# Reading an antibody interface on a FAS1-like dehydratase domain

The binder covers a largely helical surface of a FAS1-like dehydratase domain-containing protein from Bacillaceae. Hydrophobic side chains fill the middle, with strands along one side and a polar rim on another.

Target sequence: MTQLLEGRRSEVVDITVTEQMVRDYLEVIGADMEQLHIPVTMPFIFWHKLETPWLHNAGTLVHGEQAFMTHVPLSIGSTYQCHVEVKRARTKGSMQFLEHVLEVKDGDQLMCESISTIIVIGGGSK

Starting antibody Fv: VH: EVQLVESGGGLVQPGGSLRLSCAASGFIFFLLLAHWVRQAPGKGLEWVASIVSFLGLIYYADSVKGRFTISADTSKNTAYLQMNSLRAEDTAVYYCARLKNLFGSYYWGQGTLVTVSS VL: DIQMTQSPSSLSASVGDRVTITCRASQSISSYLAWYQQKPGKAPKLLIYSASTLQSGVPSRFSGSRSGTDFTLTISSLQPEDFATYYCQQRYRIPRTFGQGTKVEIK

In silico complex, binder last:
Amino acid sequence: MTQLLEGRRSEVVDITVTEQMVRDYLEVIGADMEQLHIPVTMPFIFWHKLETPWLHNAGTLVHGEQAFMTHVPLSIGSTYQCHVEVKRARTKGSMQFLEHVLEVKDGDQLMCESISTIIVIGGGSK
Amino acid sequence: EVQLVESGGGLVQPGGSLRLSCAASGFIFFLLLAHWVRQAPGKGLEWVASIVSFLGLIYYADSVKGRFTISADTSKNTAYLQMNSLRAEDTAVYYCARLKNLFGSYYWGQGTLVTVSS
Amino acid sequence: DIQMTQSPSSLSASVGDRVTITCRASQSISSYLAWYQQKPGKAPKLLIYSASTLQSGVPSRFSGSRSGTDFTLTISSLQPEDFATYYCQQRYRIPRTFGQGTKVEIK
């Protein structure tokens, strides 16, 4: 029986976007460093501060599609409330397609989203 | 603790090919960031190639462009360096470095020796 | 490409000495410079990133500084385990070039 994963979500974590964090991200992706700005792709790395236990021992994981949505640009020095949730899950054979949405909020304002499709192959017994 | 294990080095003739692997434990697979750095015997360090898999970004040193291909297999938490058309000057210990945390820190492997000689 | 020129190429020092190694970038790299320590037969070990930020677990006798395009690694009181080769690396732009290295030897 495939475990139902739709609706699984992390705890909300406060993440402060520091100048150093932006510099480190730009360095990692090989961007030119002449002008400091927050790339629209940066929210993806906030996942390192979140827990997604449903992916532990879930089987073989493959990173599928990746998308980003910016509604309101982030600011350096600001603190945002971040979490990740499985917004949609579908099964095809032995594969599960899990759409993970990492939301970055300022109070009730949704600032931006990192949308990652994770494909789980096999597994699911625990 | 995360460990990196490079493998695939060996002795090869000029014009030959080798495939290096860099396997890791404990990473979240979708943050597969890997760098290959080499060191010729008695010489300094030289950056070779980098991959940022979740963005599809790949970078090569000019000395290896067209001959080397970096790739990643997220299902195996492994980065690869396919080395074709090898030359004597490619002789080096090849190190893999993979992102340890979000900012500034990397794990390094033990290195794998590639010798290109007749 | 950004050239990184290290000075000196080698030095001899005694335990307890203050050691200074410099690295000059051929153009501005802001603070995107890392320092590595390498012992024979071992992988490089990151000491300092972002010019002056000490990597976790690195002894406080190591420090880094920047003045324009000139970067300095300082070991305030050399210890026996510090005899090694030290490299700078710019992380500002691809290709991420290294300095040629500075070998620190026992006097």

HC and LC mark the binder's heavy and light chains, each numbered sequentially; residues without a chain label belong to the target. All structures and binding outcomes here come from computation, and none has been measured. Each variant is built on, and compared with, the best design so far.

## F44 and the polar rim

Would the variant with HC L31→I and LC I94→N outcompete the starting design?

Prediction: Plausibly not; they look evenly matched. HC I31 rests against F44, as the leucine does. LC N94 adds hydrogen bonds to the G30 backbone and, through its own backbone, to D32, where isoleucine has no steady contact. Meanwhile HC F54 loses F44, so gains and losses may cancel. Neither mutation is kept.

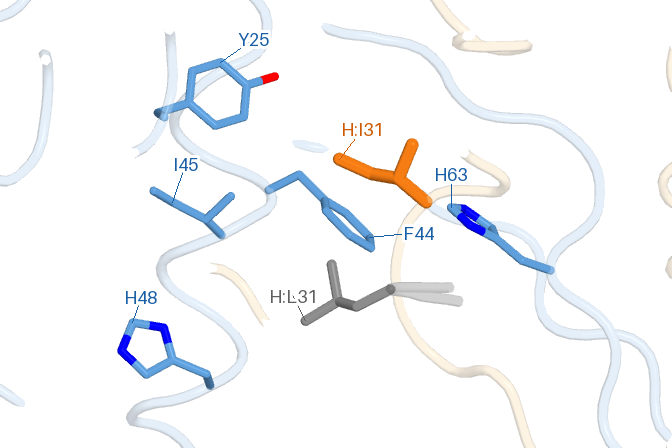
HC L31→I near F44, I45 and H48, with the old side chain gray, the new one orange and target residues blue. Throughout, dashed lines are the polar contacts of just the one model drawn; the description keeps to bonds found in a majority of the models.

Is the variant with HC F29→V and LC Y32→V likely to gain or lose affinity?

Prediction: Likely to lose affinity. HC F29 lies against L61 and I118, whereas valine only grazes H63. LC V32 touches E27 and M33 but gives up the tyrosine's hydrogen bond and packing with R23. Either shortened side chain could be responsible, and both are dropped.

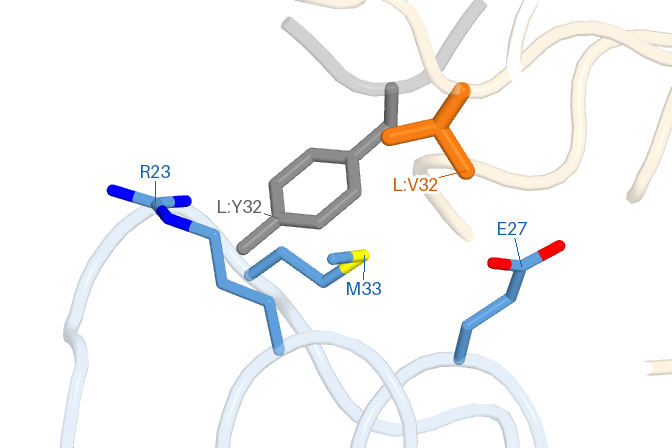
LC Y32→V beside R23, E27 and M33.

What happens to binding with HC Y59→R?

Prediction: It stays roughly unchanged. The tyrosine hydrogen-bonds to the I29 backbone and covers G30; arginine only brushes them, while HC F54 picks up Y25. A long, flexible polar side chain seems tolerable here, but the tyrosine stays.

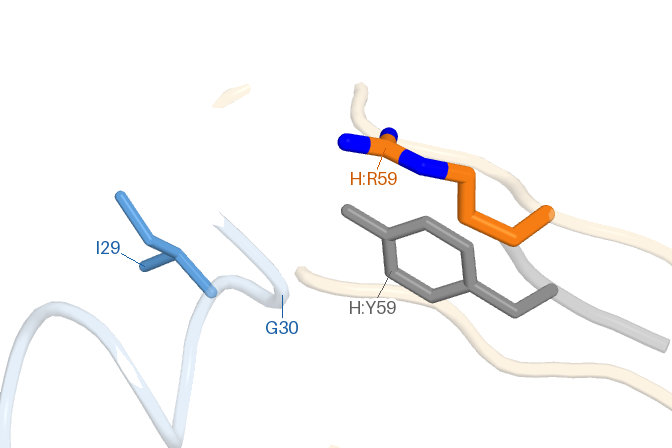
HC Y59→R next to I29 and G30.

What's the verdict on HC F30→A with LC Y32→E?

Prediction: Neutral, with binding about the same. Alanine gives up the ring's contacts with F44, W47 and H63. LC E32 keeps M33 and trades a hydrogen bond to R23 for a salt bridge, a natural pairing of opposite charges.

Elsewhere, HC L32 replaces HC L31 against F44, HC F54 reaches Y25, HC N101 meets H48, and LC R93 loses its salt bridge to E34. Compensation may hide the cost of removing the ring. The starting design remains the reference.

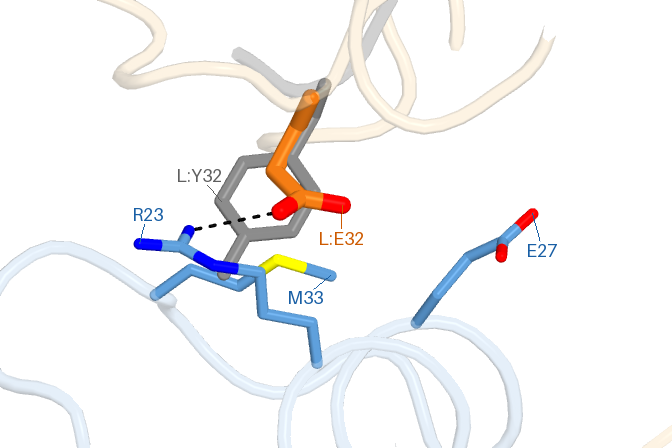
LC Y32→E with R23, E27 and M33.

## From I29 across to the strands

Would HC Y59→L hurt the binder's grip?

Prediction: Yes, it would weaken binding. Leucine cannot make the side-chain hydrogen bond to I29, leaves G30 and merely skims V28, though HC F54 gains Y25. Arginine loses that bond without a penalty, so the trouble may be a shorter, purely nonpolar group beside exposed backbone. The mutation is discarded.

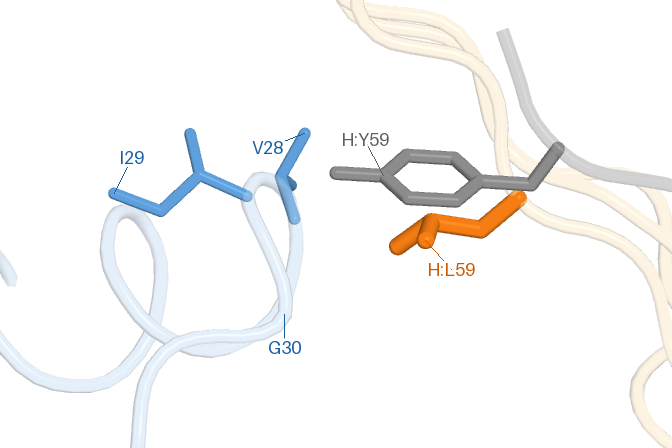
HC Y59→L near V28, I29 and G30.

Would you expect HC L31→M to destabilise the complex?

Prediction: No, the complex is likely stabilised. Leucine sits against F44, yet methionine touches F44 and I45 only lightly, and HC Y59 slips off G30. The contacts do not explain the gain, although an unbranched, flexible chain might fit this hydrophobic patch more easily. HC M31 is carried forward.

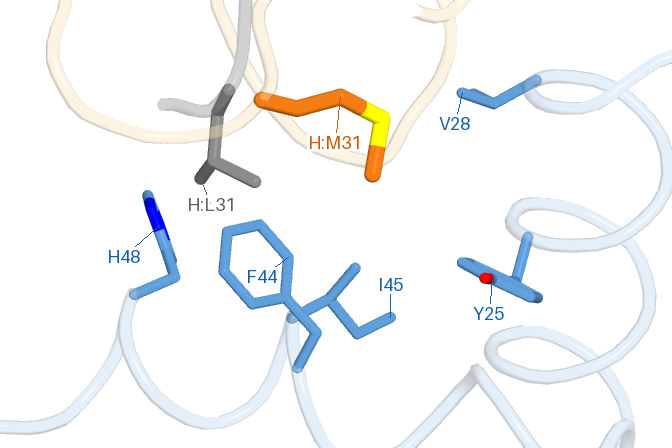
HC L31→M among Y25, V28, F44, I45 and H48.

Would the variant with HC L55→M and LC I94→L outcompete the best design so far?

Prediction: No, plausibly it would lose by a wide margin. HC L55 nestles among I29, T41 and F68, and methionine retains only T41. HC F54 trades F44 for Q66, and HC Y59 loses its bond to I29. LC 94 just grazes G30 with either side chain, which casts suspicion on HC 55 without proving the case. Both mutations are rejected.

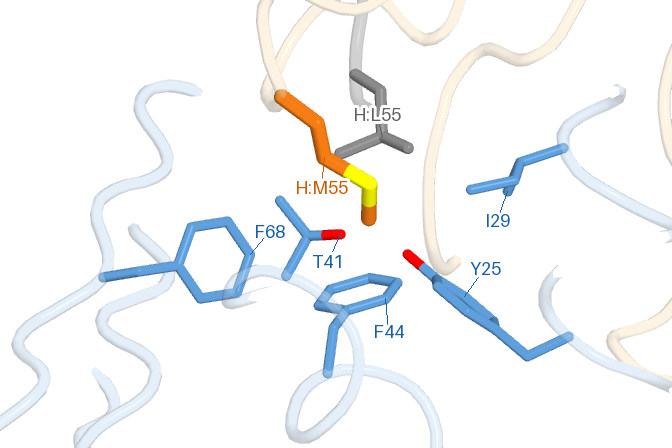
HC L55→M with I29, T41, F44 and F68.

Is HC Y59→I likely to raise or lower affinity?

Prediction: Likely to lower it sharply. The hydrogen bond to I29 disappears, isoleucine scarcely reaches G30, and the binder shifts, with HC F29 displacing HC F54 at F44. As with leucine, a short nonpolar group seems ill-suited here, and branching close to the backbone may make matters worse. Tyrosine is retained.

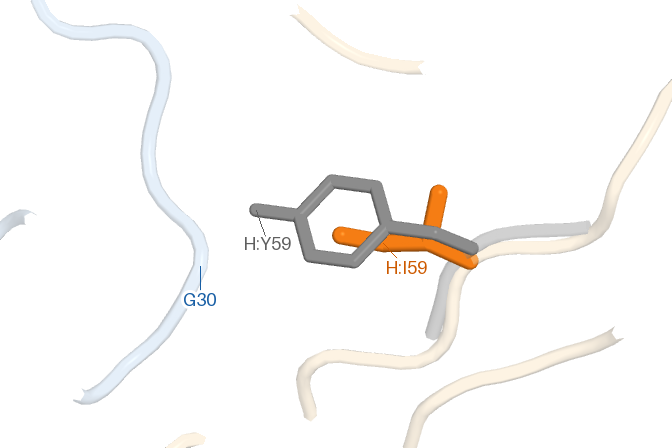
HC Y59→I near G30, with the old binder laid onto the new pose.

What happens to binding with HC F27→V and HC L55→M?

Prediction: It gets much weaker. HC 27 has no lasting target contact before or after, though it could help shape its loop. HC M55 holds I29 and T41 but misses F68. HC F29 loses W47, and again HC F54 loses F44 and HC Y59 its bond to I29.

These recurring losses suggest that methionine at HC 55 unsettles its neighbours, although it is not tested alone here. Neither mutation is adopted.

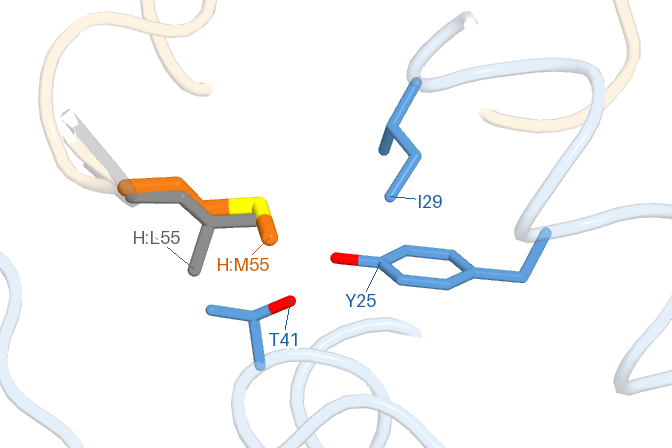
HC L55→M beside Y25, I29 and T41, with the old binder laid onto the new pose.

What's the verdict on HC F29→V by itself?

Prediction: Unfavourable, with weaker binding. In the best design so far, the ring lies against W47 and I118; valine leaves both and makes only glancing contact with H63. Spanning this hydrophobic stretch probably takes a large side chain, and that could account for the earlier loss alongside LC Y32→V. HC F29 stays.

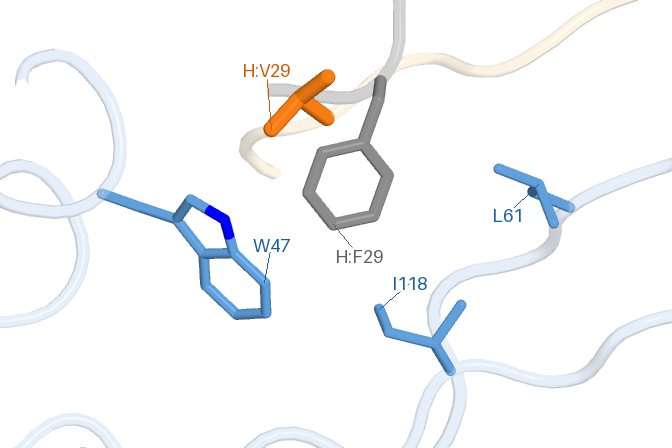
HC F29→V near W47, L61 and I118.

## The helical face and its border

Would HC L102→F hurt the binder's grip?

Prediction: No, it would improve it. Leucine contacts I45 and H48. Phenylalanine keeps I45, extends to D24, Y25 and V28, and hydrogen-bonds to H48 through its backbone. HC F103 also gains K49, and HC Y59 regains G30. The broad ring appears to fill space between the helices that leucine leaves open. HC F102 joins HC M31 in the best design so far.

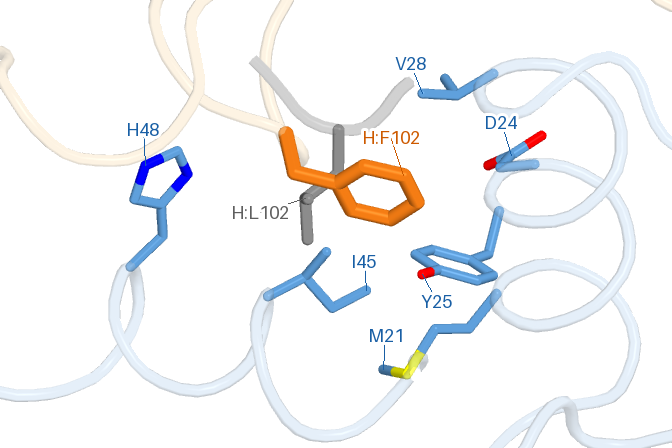
HC L102→F among D24, Y25, V28, I45 and H48.

Would you expect HC L55→A with LC R91→V to destabilise the complex?

Prediction: Yes, and probably severely. Alanine abandons I29, T41 and F68, while valine forfeits the arginine's salt bridge to E27 and only brushes V28. The binder moves: HC F54 swaps Y25 for T41, and HC N101 and HC F102 lose their respective contact and hydrogen bond with H48. Hydrophobic packing and charge pairing go together, so their costs cannot be separated. Both original residues remain.

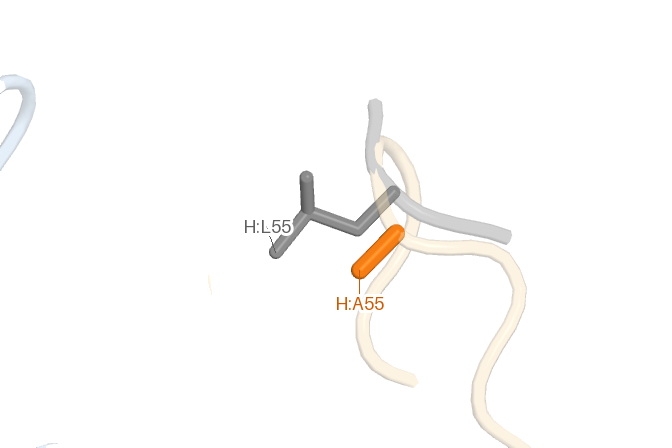
HC L55→A, with the old binder laid onto the new pose and no target residue close enough to draw.

Would the variant with HC F103→H and LC S50→P outcompete the best design so far?

Prediction: No, plausibly it would lose. HC F103 lies against M21, I45, H48 and K49, but the more polar histidine finds no stable partner. Proline loses the serine's faint contact with Q20.

The pose changes as well. HC F30 leaves W47 and HC F54 leaves Y25 and F44, despite new contacts at V62, Q66 and E34. Losing the hydrophobic ring is a plausible cause, but proline could also distort its loop. Neither mutation is kept.

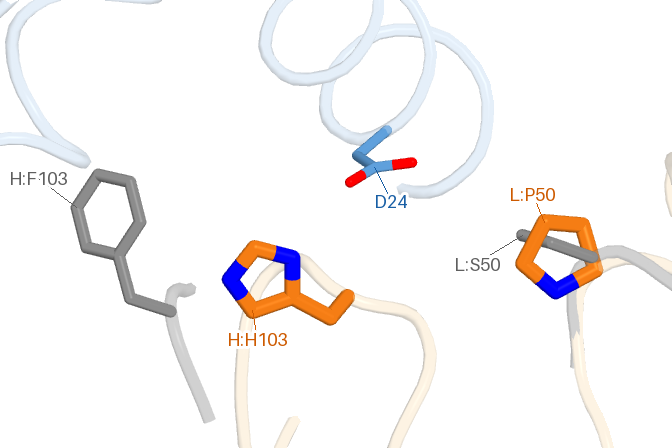
HC F103→H and LC S50→P, with D24 drawn and the old binder laid onto the new pose.

Is the variant with HC L33→V and LC I94→Y likely to gain or lose affinity?

Prediction: Likely to gain affinity. The smaller HC V33 still touches V28. LC Y94 keeps the isoleucine's contact with G30 and adds a hydrogen bond to the V28 backbone. HC M31 settles against I45, HC V52 meets V28 and LC S50 bonds to Q20, while HC F54 loses F68, HC Y59 loses G30 and HC F103 loses I45.

Tyrosine may suit this edge by combining a flat ring with a hydroxyl, but neither mutation can take sole credit. Both are carried forward.

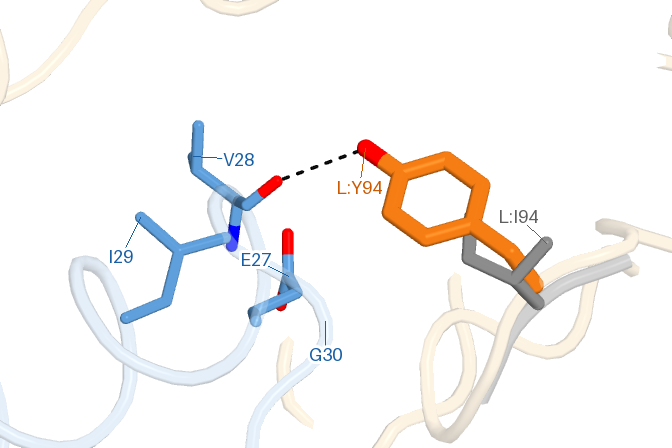
LC I94→Y beside E27, V28, I29 and G30.

## The assembled interface

The best design overall carries HC L31→M, HC L33→V, HC L102→F and LC I94→Y. It is predicted to bind far better than the starting design, with a confidently modelled interface.

Final sequence: VH: EVQLVESGGGLVQPGGSLRLSCAASGFIFFMLVAHWVRQAPGKGLEWVASIVSFLGLIYYADSVKGRFTISADTSKNTAYLQMNSLRAEDTAVYYCARLKNFFGSYYWGQGTLVTVSS VL: DIQMTQSPSSLSASVGDRVTITCRASQSISSYLAWYQQKPGKAPKLLIYSASTLQSGVPSRFSGSRSGTDFTLTISSLQPEDFATYYCQQRYRYPRTFGQGTKVEIK

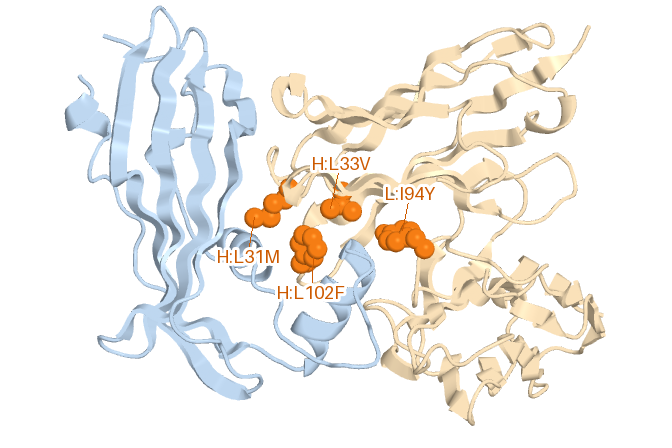
The final complex, with the target pale blue, the binder pale orange and side chains that differ from the start as orange spheres.

## What this target wants

The predictions favor large hydrophobic side chains across the centre: HC F102 against Y25, V28, I45 and H48; HC M31 against F44, I45, W47 and H48; and HC F29 reaching L61 and I118. Single mutations support each choice. Evidence from paired mutations also favors keeping HC L55 among I29, T41 and F68, and HC F103 near M21 and K49.

At the rim, the favored design offers polar partners. HC Y59 and LC Y94 bond to the backbone of I29 and V28, the latter alongside a compact HC V33. LC R91 pairs with E27, and LC Y32 bonds to R23.

The predictions argue against valine at HC 29 and leucine or isoleucine at HC 59 and, less directly, against methionine or alanine at HC 55. Extra hydrogen bonds alone do not guarantee a predicted gain, as the variant with LC N94 shows.